A nanobody against a Treponema single-stranded DNA-binding protein

The starting design is a 124-residue nanobody that sits mainly against the β-strands of its target, a single-stranded DNA-binding protein from Treponema. All structures and binding outcomes described here are computed predictions, not measurements.

Target sequence: MNSITLHGKLVSDAQIFLVKTSAGEIPLVTFNAQDDGLPYQKSEPLIIEVHFLKAAASHIFDYLKKDKEIVVSGFLRQKKYETLENPNQERSKYYISAEYVTLCPKYTKMEEAK

Starting design: QVQLVESGGGLVQPGGSLRLSCVASGFVAPGVLITRMGWFRQAPGKEREGLSLIHMSLNPTTSYSDSVKGRFTISRDNAKNTVYLQMNSLKPEDTAVYYCVATVLVPDTPRLYWGQGTQVTVSS

Predicted starting complex, target first:
């Protein structure tokens, strides 16, 4: 059992799907989130895929554009897939199974040039 | 389980066109979702080369390799669970086996599925 909280921004616009279930359709929103780390860290930015499978996902989807600041709370999960060169060789990638995606307020006190 | 079936390959002269189709079937369990589909090719003695991908989302985006950009167009028909590759201005170096690929979410375990491939031969 694990828990993860990530404060970051979207790398690109989110994608939305409808997942069919016996009880109906549930929205799934996916995006890559970037966490640049703490100011004193000299590591590469963390980029991680986020999956948000909730009815609430449709309410925030229109705001989930490139560079949008968010907080993601959920569980770290691992997915396996075969490589293109070696179809029987498993590879692993981490993603966040999100329970909550919170839109951060914009800092709007100053207009940007251009 | 997901199965991918390609069609539309064959022999064509240089400068000609072909349209490949890939039909996805077999997603019968709740929570099974195709997230991306696309096309790869493999020429004899060469490694597989990615050509084009399309998101199967409600807001799809596409990508192309530089080798086919402007000549090939990926499209989809969600009602038929089908993707297409329109190949124009074909060249002898486009001769290869063309594979459909899909990324499928099976509950908590994404998987990559490949079709059997369809031969495309560009020759005079």
């Amino acid at each position: 059992m694990n828990s993860i909280t990530l404060h970051g921004k979207l790398v690109s616009d989110a994608q939305i799907f409808l997942v069919k279930t016996s009880a109906g359709e549930i929205p799934l929103v996916t995006f890559n989130a970037q966490d640049d780390g703490l100011p004193y860290q000299k590591s590469e930015p963390l980029i991680i895929e986020v999956h948000f499978l909730k009815a609430a996902a449709s309410h925030i989807f229109d705001y989930l554009k490139k560079d949008k600041e968010i907080v993601v709370s959920g569980f770290l999960r691992q997915k396996k897939y075969e490589t293109l060169e070696n179809p029987n060789q498993e590879r692993s990638k981490y993603y966040i199974s999100a329970e909550y995606v919170t839109l951060c307020p914009k800092y709007t006190k100053m207009e940007e040039a251009k | 389980q997901v199965q991918l079936v390609e069609s539309g390959g064959g022999l064509v002269q240089p400068g000609g066109s072909l349209r490949l189709s890939c039909v996805a079937s077999g997603f019968v369990a709740p929570g099974v979702l195709i997230t991306r589909m696309g096309w790869f090719r493999q020429a004899p003695g060469k490694e597989r080369e990615g050509l084009s991908l399309i998101h199967m989302s409600l807001n799809p985006t596409t990508s192309y390799s530089d080798s086919v950009k402007g000549r090939f167009t990926i499209s989809r028909d969600n009602a038929k669970n089908t993707v297409y590759l329109q190949m124009n201005s074909l060249k002898p170096e486009d001769t290869a086996v063309y594979y459909c690929v899909a990324t499928v979410l099976v509950p908590d375990t994404p998987r990559l599925y490949w079709g059997q491939g369809t031969q495309v031969t560009v020759s005079s």

Numbering runs sequentially along each chain, with no antibody scheme. In the binder's CDR1 loop, Leu33 and Thr35 rest on target Phe17, and Gly31 shares a backbone hydrogen bond with target Lys20. CDR2 follows target Ala14 to Leu18, using binder His55, Ser57, Leu58 and Asn59. At a second patch, Pro110 and Leu112 of CDR3 and framework Phe40 meet target Lys79, Glu82 and Leu84, respectively. Each candidate makes its substitutions in the binder, working from the best design so far.

The first candidate carries Met56→Leu, at a CDR2 residue that only grazes target Phe17. With it, the binder is predicted to bind about as tightly, and methionine stays. Leucine is just as peripheral. Elsewhere, binder Arg36 gains a salt bridge to target Glu49 but nears the like-charged target Lys79, and binder Phe40 leaves target Leu84.

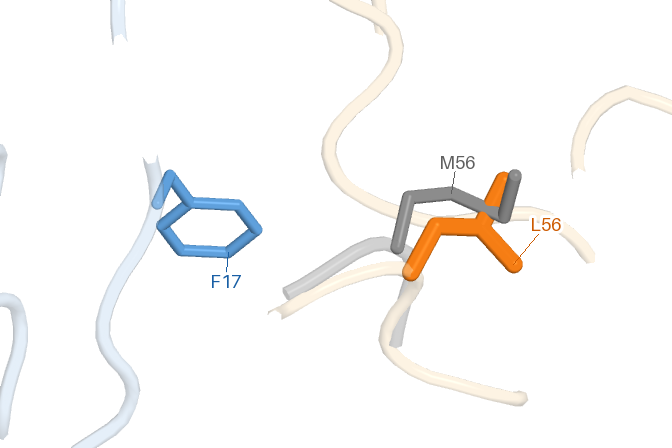
Met56→Leu beside target Phe17, with the old side chain gray, the new one orange and target residues blue. These views use one predicted model apiece and draw its polar contacts as dashes; a bond that most other predictions lack is treated as absent in the text.

Arg111→Tyr changes a CDR3 residue with no lasting contact with the target. This binder is a comparable predicted hit to the best design so far and is not carried forward. Tyrosine finds no steady partner either, which probably explains the indifference.

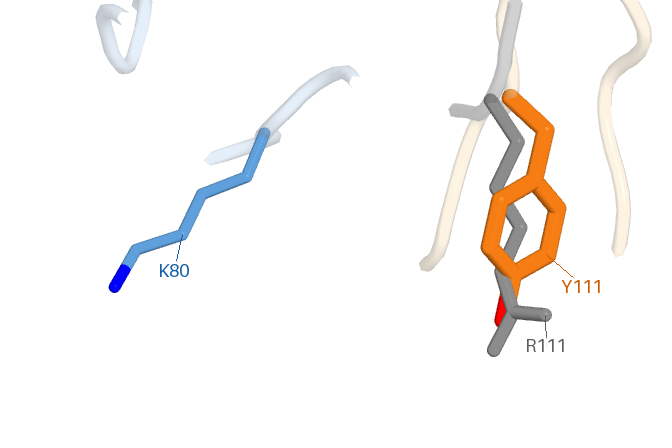
Arg111→Tyr, shown with target Lys80.

Asn59→Leu replaces a CDR2 amide that hydrogen-bonds to the backbone of target Ala14 and Ile16 and lies against target Gln15 and Phe61. The binder is now expected to bind far less readily, so asparagine stays. No reliable bound arrangement emerges. Leucine is similar in size but cannot form those hydrogen bonds, the likely cause.

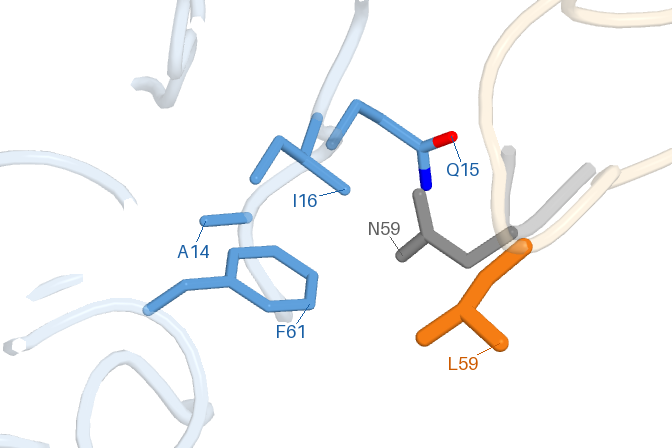
Asn59→Leu laid onto the earlier design's pose, with target Ala14, Gln15, Ile16 and Phe61.

Pro60→Val alters the next CDR2 residue, which brushes target Gln15. Against the best design so far, the prediction is worse, and proline is retained. The variant's placement is uncertain. So light a contact hardly explains the loss, but proline's ring may help hold the loop in shape.

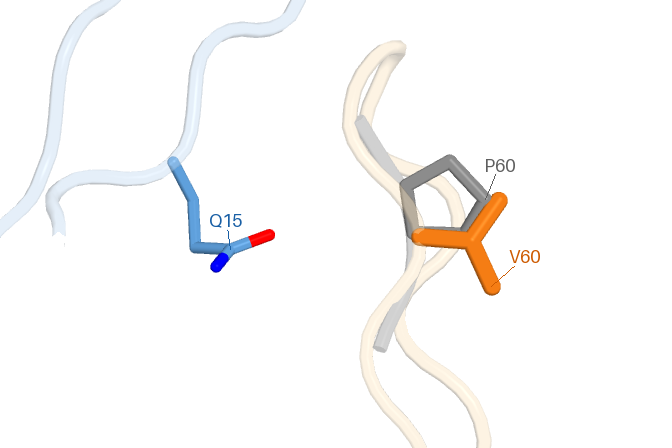
Pro60→Val near target Gln15.

Leu33→Gly and Thr35→Asn change both CDR1 residues resting on target Phe17. With the pair, the binder is modelled as binding less tightly, and neither is kept. It has no well-defined position on the target. Reduced nonpolar cover for the aromatic ring is a plausible reason, though the two effects cannot be separated.

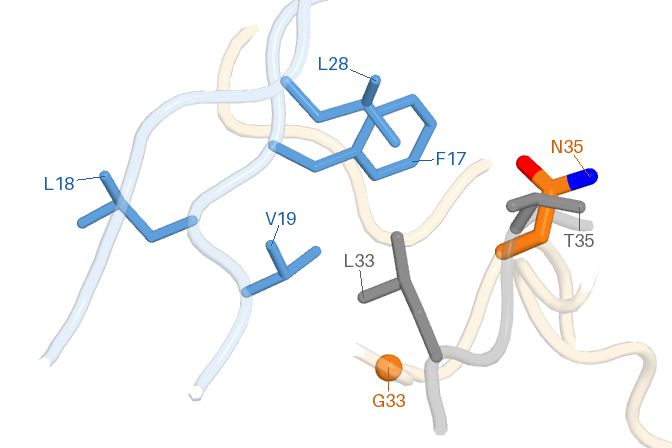
Leu33→Gly and Thr35→Asn, with target Phe17, Leu18, Val19 and Leu28.

Asn59→Thr puts a small hydroxyl side chain in place of the amide bonded to target Ala14 and Ile16. The binder with threonine is a far weaker predicted hit and is set aside. Its docking is unresolved. Polarity alone seems insufficient, perhaps because threonine lacks the amide's reach and its arrangement of donor and acceptor.

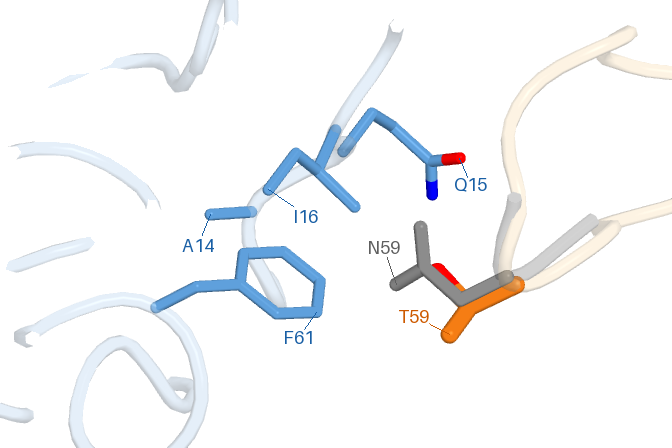
Asn59→Thr, with target Ala14, Gln15, Ile16 and Phe61.

Leu33→Tyr and Pro60→Gln replace a leucine lying on target Phe17 and a proline skimming target Gln15. The binder is now predicted to bind far less readily, and both are dropped. There is no dependable complex to inspect. Tyrosine may crowd the ring, glutamine may loosen CDR2, or both may contribute.

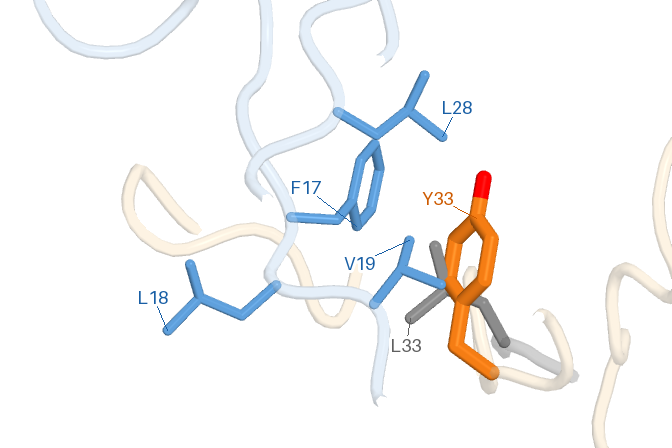
Leu33→Tyr, with target Phe17, Leu18, Val19 and Leu28.

Asn59→Leu returns alongside Leu105→Phe, changing the partner of target Ala14 and Ile16 and a CDR3 residue in faint contact with target Leu28. The computed outcome is far worse than for the best design so far, which stands. The binder cannot be placed with assurance. Leu59 alone produces a loss of this order, so little can be said about Phe105.

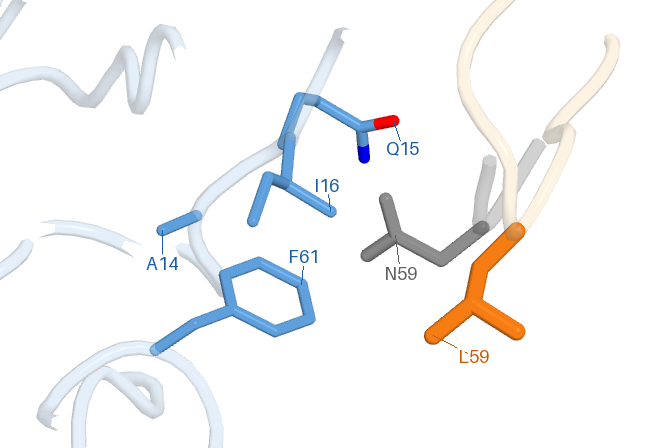
Asn59→Leu, with target Ala14, Gln15, Ile16 and Phe61.

Thr35→Met and Leu112→Asn act on both patches, where the old residues lean on target Phe17 and Glu82, respectively. With these, the binder is predicted to bind more tightly, and it becomes the best design so far. Met35 remains on the ring, while Asn112 hydrogen-bonds to the backbone of target Glu82 and touches target Leu84. Either the longer nonpolar side chain or the new bond could account for the gain.

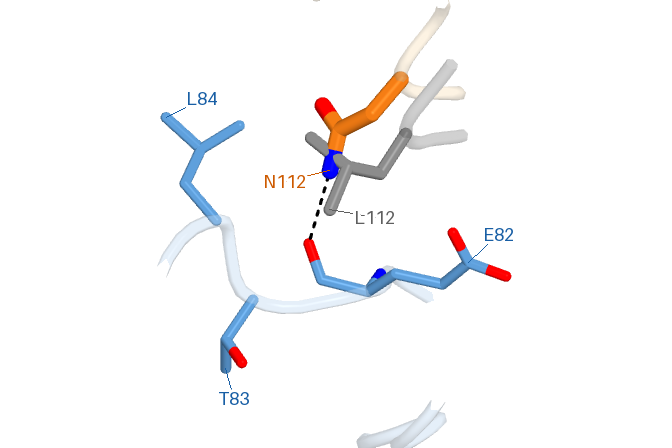
Leu112→Asn, with target Glu82, Thr83 and Leu84.

Ile34→Glu and Asn112→Tyr change a CDR1 residue at the fringe of target Phe17 and the amide that meets target Glu82 and Leu84. This binder is a far weaker predicted hit and is discarded. No trustworthy pose results. Tyrosine may forfeit the backbone bond, and a charge at position 34 may disturb the binder's own packing.

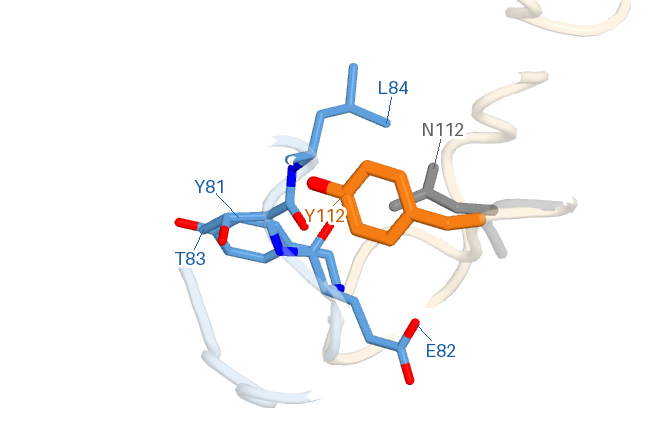
Asn112→Tyr laid onto the earlier design's pose, with target Tyr81, Glu82, Thr83 and Leu84.

His55→Thr replaces a CDR2 ring that lies against target Gln15. The binder is now expected to bind far more readily, and Thr55 is carried forward. Threonine keeps that contact and adds a hydrogen bond to the same glutamine. A compact hydroxyl side chain probably fits beside the amide better than the bulkier imidazole does.

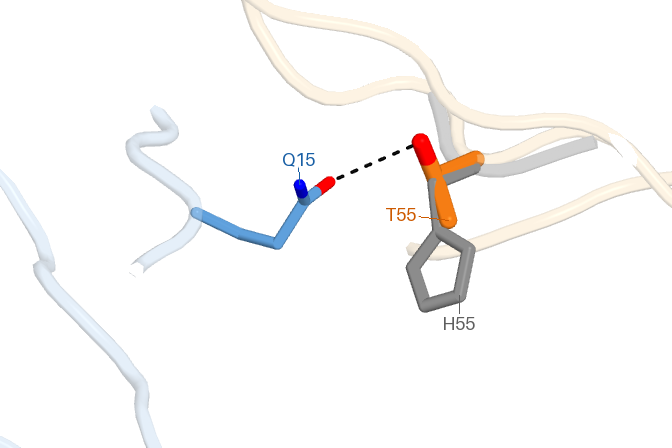
His55→Thr beside target Gln15.

Met35→Trp and Leu58→Val alter the methionine on target Phe17 and a CDR2 leucine that touches target Ile16 and Leu18, pairing backbones with the former. Relative to the best design so far, the prediction is worse, and neither is adopted. Both new residues keep the same partners, so the contacts do not explain the decline.

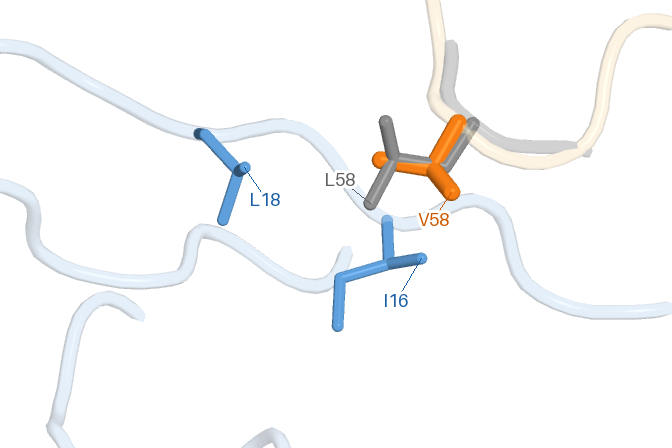
Leu58→Val, with target Ile16 and Leu18.

Arg36→Ala and Asn59→Arg change a CDR1 residue that now rests on target Leu84 and the amide bonded to target Ala14 and Ile16. With both, the binder is modelled as binding far less tightly, and the pair is rejected. Ala36 has no lasting contact. Arg59 keeps target Phe61 but loses the hydrogen bonds and approaches the positive target Lys65. Binder Ser57 gains a bond to the backbone of target Ile16, apparently too little to compensate.

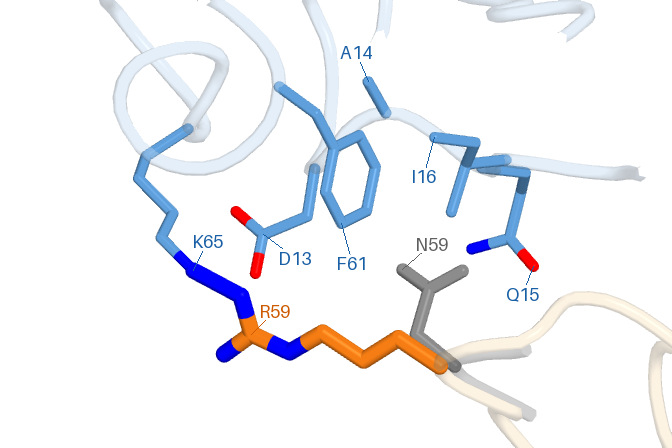
Asn59→Arg, with target Asp13 to Ile16, Phe61 and Lys65.

Asn59→Arg next comes alone, replacing the same backbone-binding amide. This binder is a far weaker predicted hit than the best design so far and is not kept. Arginine forms a salt bridge with target Asp62, but the asparagine's hydrogen bonds vanish, as does the one from binder Ser57 to target Gln15. An ion pair seems a poor exchange for that network.

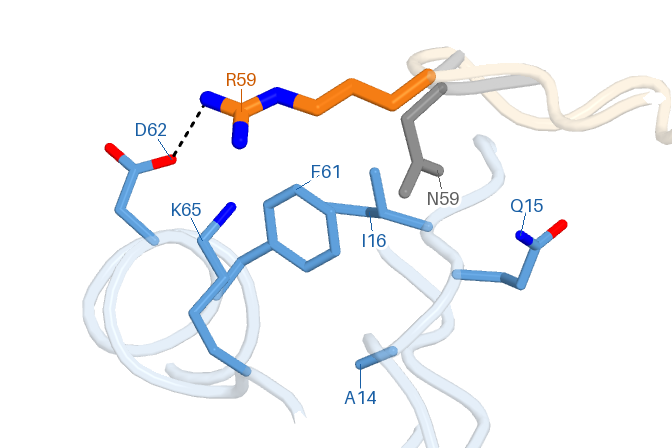
Asn59→Arg, with target Ala14 to Ile16, Phe61, Asp62 and Lys65.

Ile34→Val in CDR1 and Thr61→Val in CDR2 affect residues that just reach target Phe17 and Gln15, respectively. The binder is expected to bind much as before, and the best design so far is unchanged. Val34 still grazes the ring, while Val61 has no steady partner. Such marginal positions probably tolerate one β-branched residue in place of another.

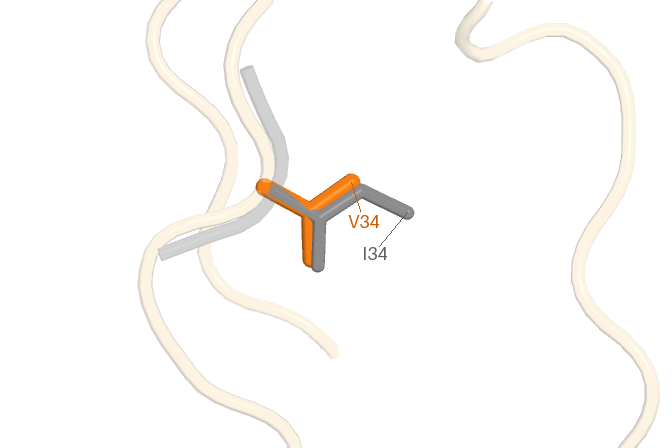
Ile34→Val, with no target residue close enough to be drawn.

Leu58→Val and Asn112→Asp change the leucine on target Ile16 and Leu18 and the amide at target Glu82 and Leu84. The computed result is far worse than for the best design so far, so both are dropped. Val58 loses target Leu18, and Asp112 holds no steady contact. Aspartate's side chain cannot donate a hydrogen bond and may be repelled by target Glu82, although valine may share the responsibility.

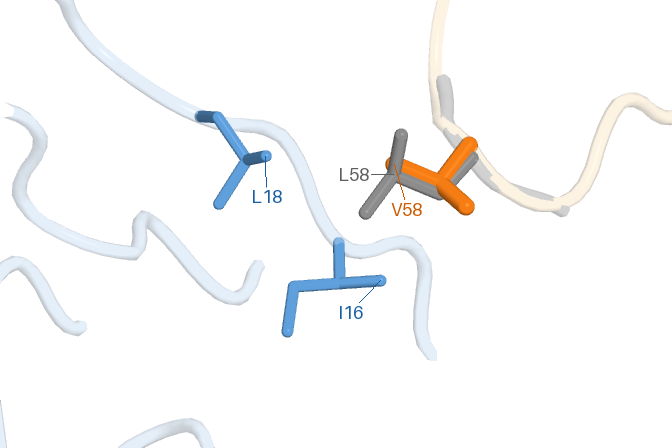
Leu58→Val beside target Ile16 and Leu18.

Ser57→Thr and Asn59→Ser alter a CDR2 serine that bonds to target Gln15 and touches target Phe17, along with the amide on target Ala14 and Ile16. With these, the binder is predicted to bind far less tightly, and neither is retained. Its bound position is unclear. Serine at 59 is probably too short to replace the amide, while the effect of Thr57 remains unknown.

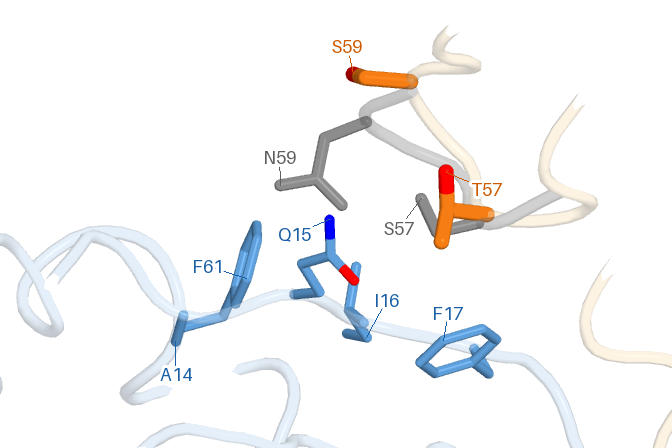
Ser57→Thr and Asn59→Ser, with target Ala14 to Phe17 and Phe61.

Val28→Asp and Pro110→Glu replace a CDR1 residue with no regular partner and the CDR3 proline on target Lys79. This binder is a stronger predicted hit and becomes the best design so far. Asp28 only brushes target Lys20. Glu110 forms a salt bridge with target Lys79, pairs backbones with target Lys80 and lies on target Tyr81, though it nears the negative target Glu49. Binder Asp108 also gains a salt bridge to target Arg77 and hydrogen bonds to target Lys80 and Tyr95. An acidic loop freed of a proline plausibly suits this basic strand, but neither substitution is tested alone.

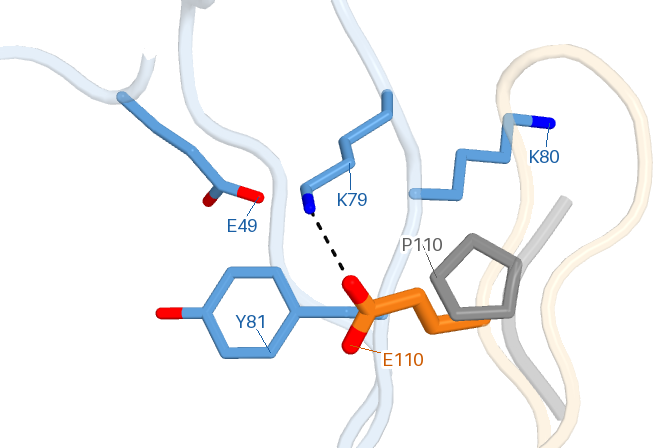
Pro110→Glu, with target Glu49, Lys79, Lys80 and Tyr81.

Gly31→Glu and Leu33→Ile change the CDR1 residues that bond to the backbone of target Lys20 and rest on target Phe17. The binder is expected to bind about as readily as before, and the pair is not carried forward. The backbone bond survives, and Ile33 touches target Val19 as well as the ring, while binder Pro30 loses target Thr21. These small changes may cancel.

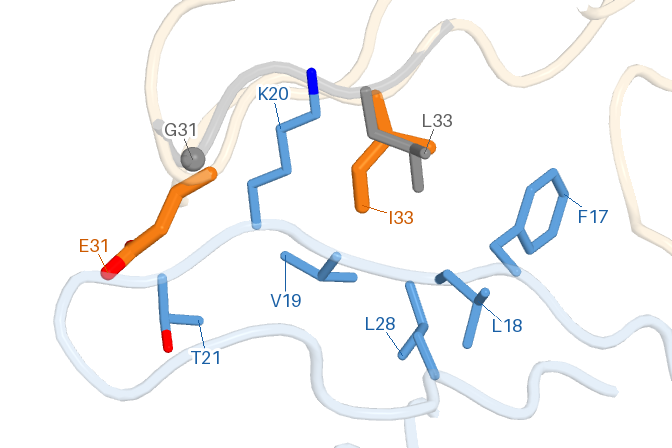
Gly31→Glu and Leu33→Ile, with target Phe17 to Thr21 and Leu28.

The best design overall carries Val28→Asp, Thr35→Met, His55→Thr, Pro110→Glu and Leu112→Asn. It is predicted to bind far better than the starting design, with a confidently modelled interface.

Final design: QVQLVESGGGLVQPGGSLRLSCVASGFDAPGVLIMRMGWFRQAPGKEREGLSLITMSLNPTTSYSDSVKGRFTISRDNAKNTVYLQMNSLKPEDTAVYYCVATVLVPDTERNYWGQGTQVTVSS

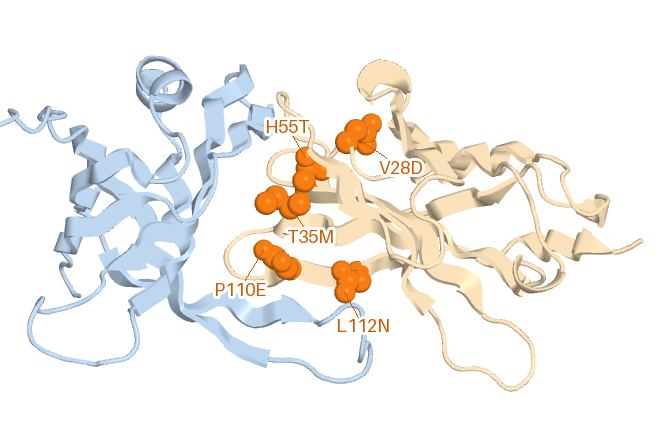
The whole final complex, with the target pale blue, the binder pale orange and side chains that differ from the start as orange spheres.

The predictions favor a binder whose CDR2 hydrogen-bonds closely to target Ala14 through Ile16. Binder Asn59 is the clearest requirement, with an amide that reaches the target backbone. Small hydroxyl side chains at binder positions 55 and 57 engage target Gln15, with Leu58 and Pro60 best left in place. Target Phe17 is well served by medium-sized nonpolar residues, such as leucine or isoleucine at binder position 33 and methionine at 35.

At the second patch, the predictions favor acidic residues at binder positions 108 and 110, opposite target Arg77 and Lys79, and a neutral amide at 112 for the backbone of target Glu82 and Thr83. Binder Phe40, Leu53, Val101 and Trp114 give target Leu84 a nonpolar seat. They argue most strongly against replacing binder Asn59, even for a salt bridge. On the less certain evidence of paired substitutions, they also disfavor glycine or tyrosine at binder position 33, glutamate at 34, asparagine or tryptophan at 35, valine at 58, and tyrosine or aspartate at 112.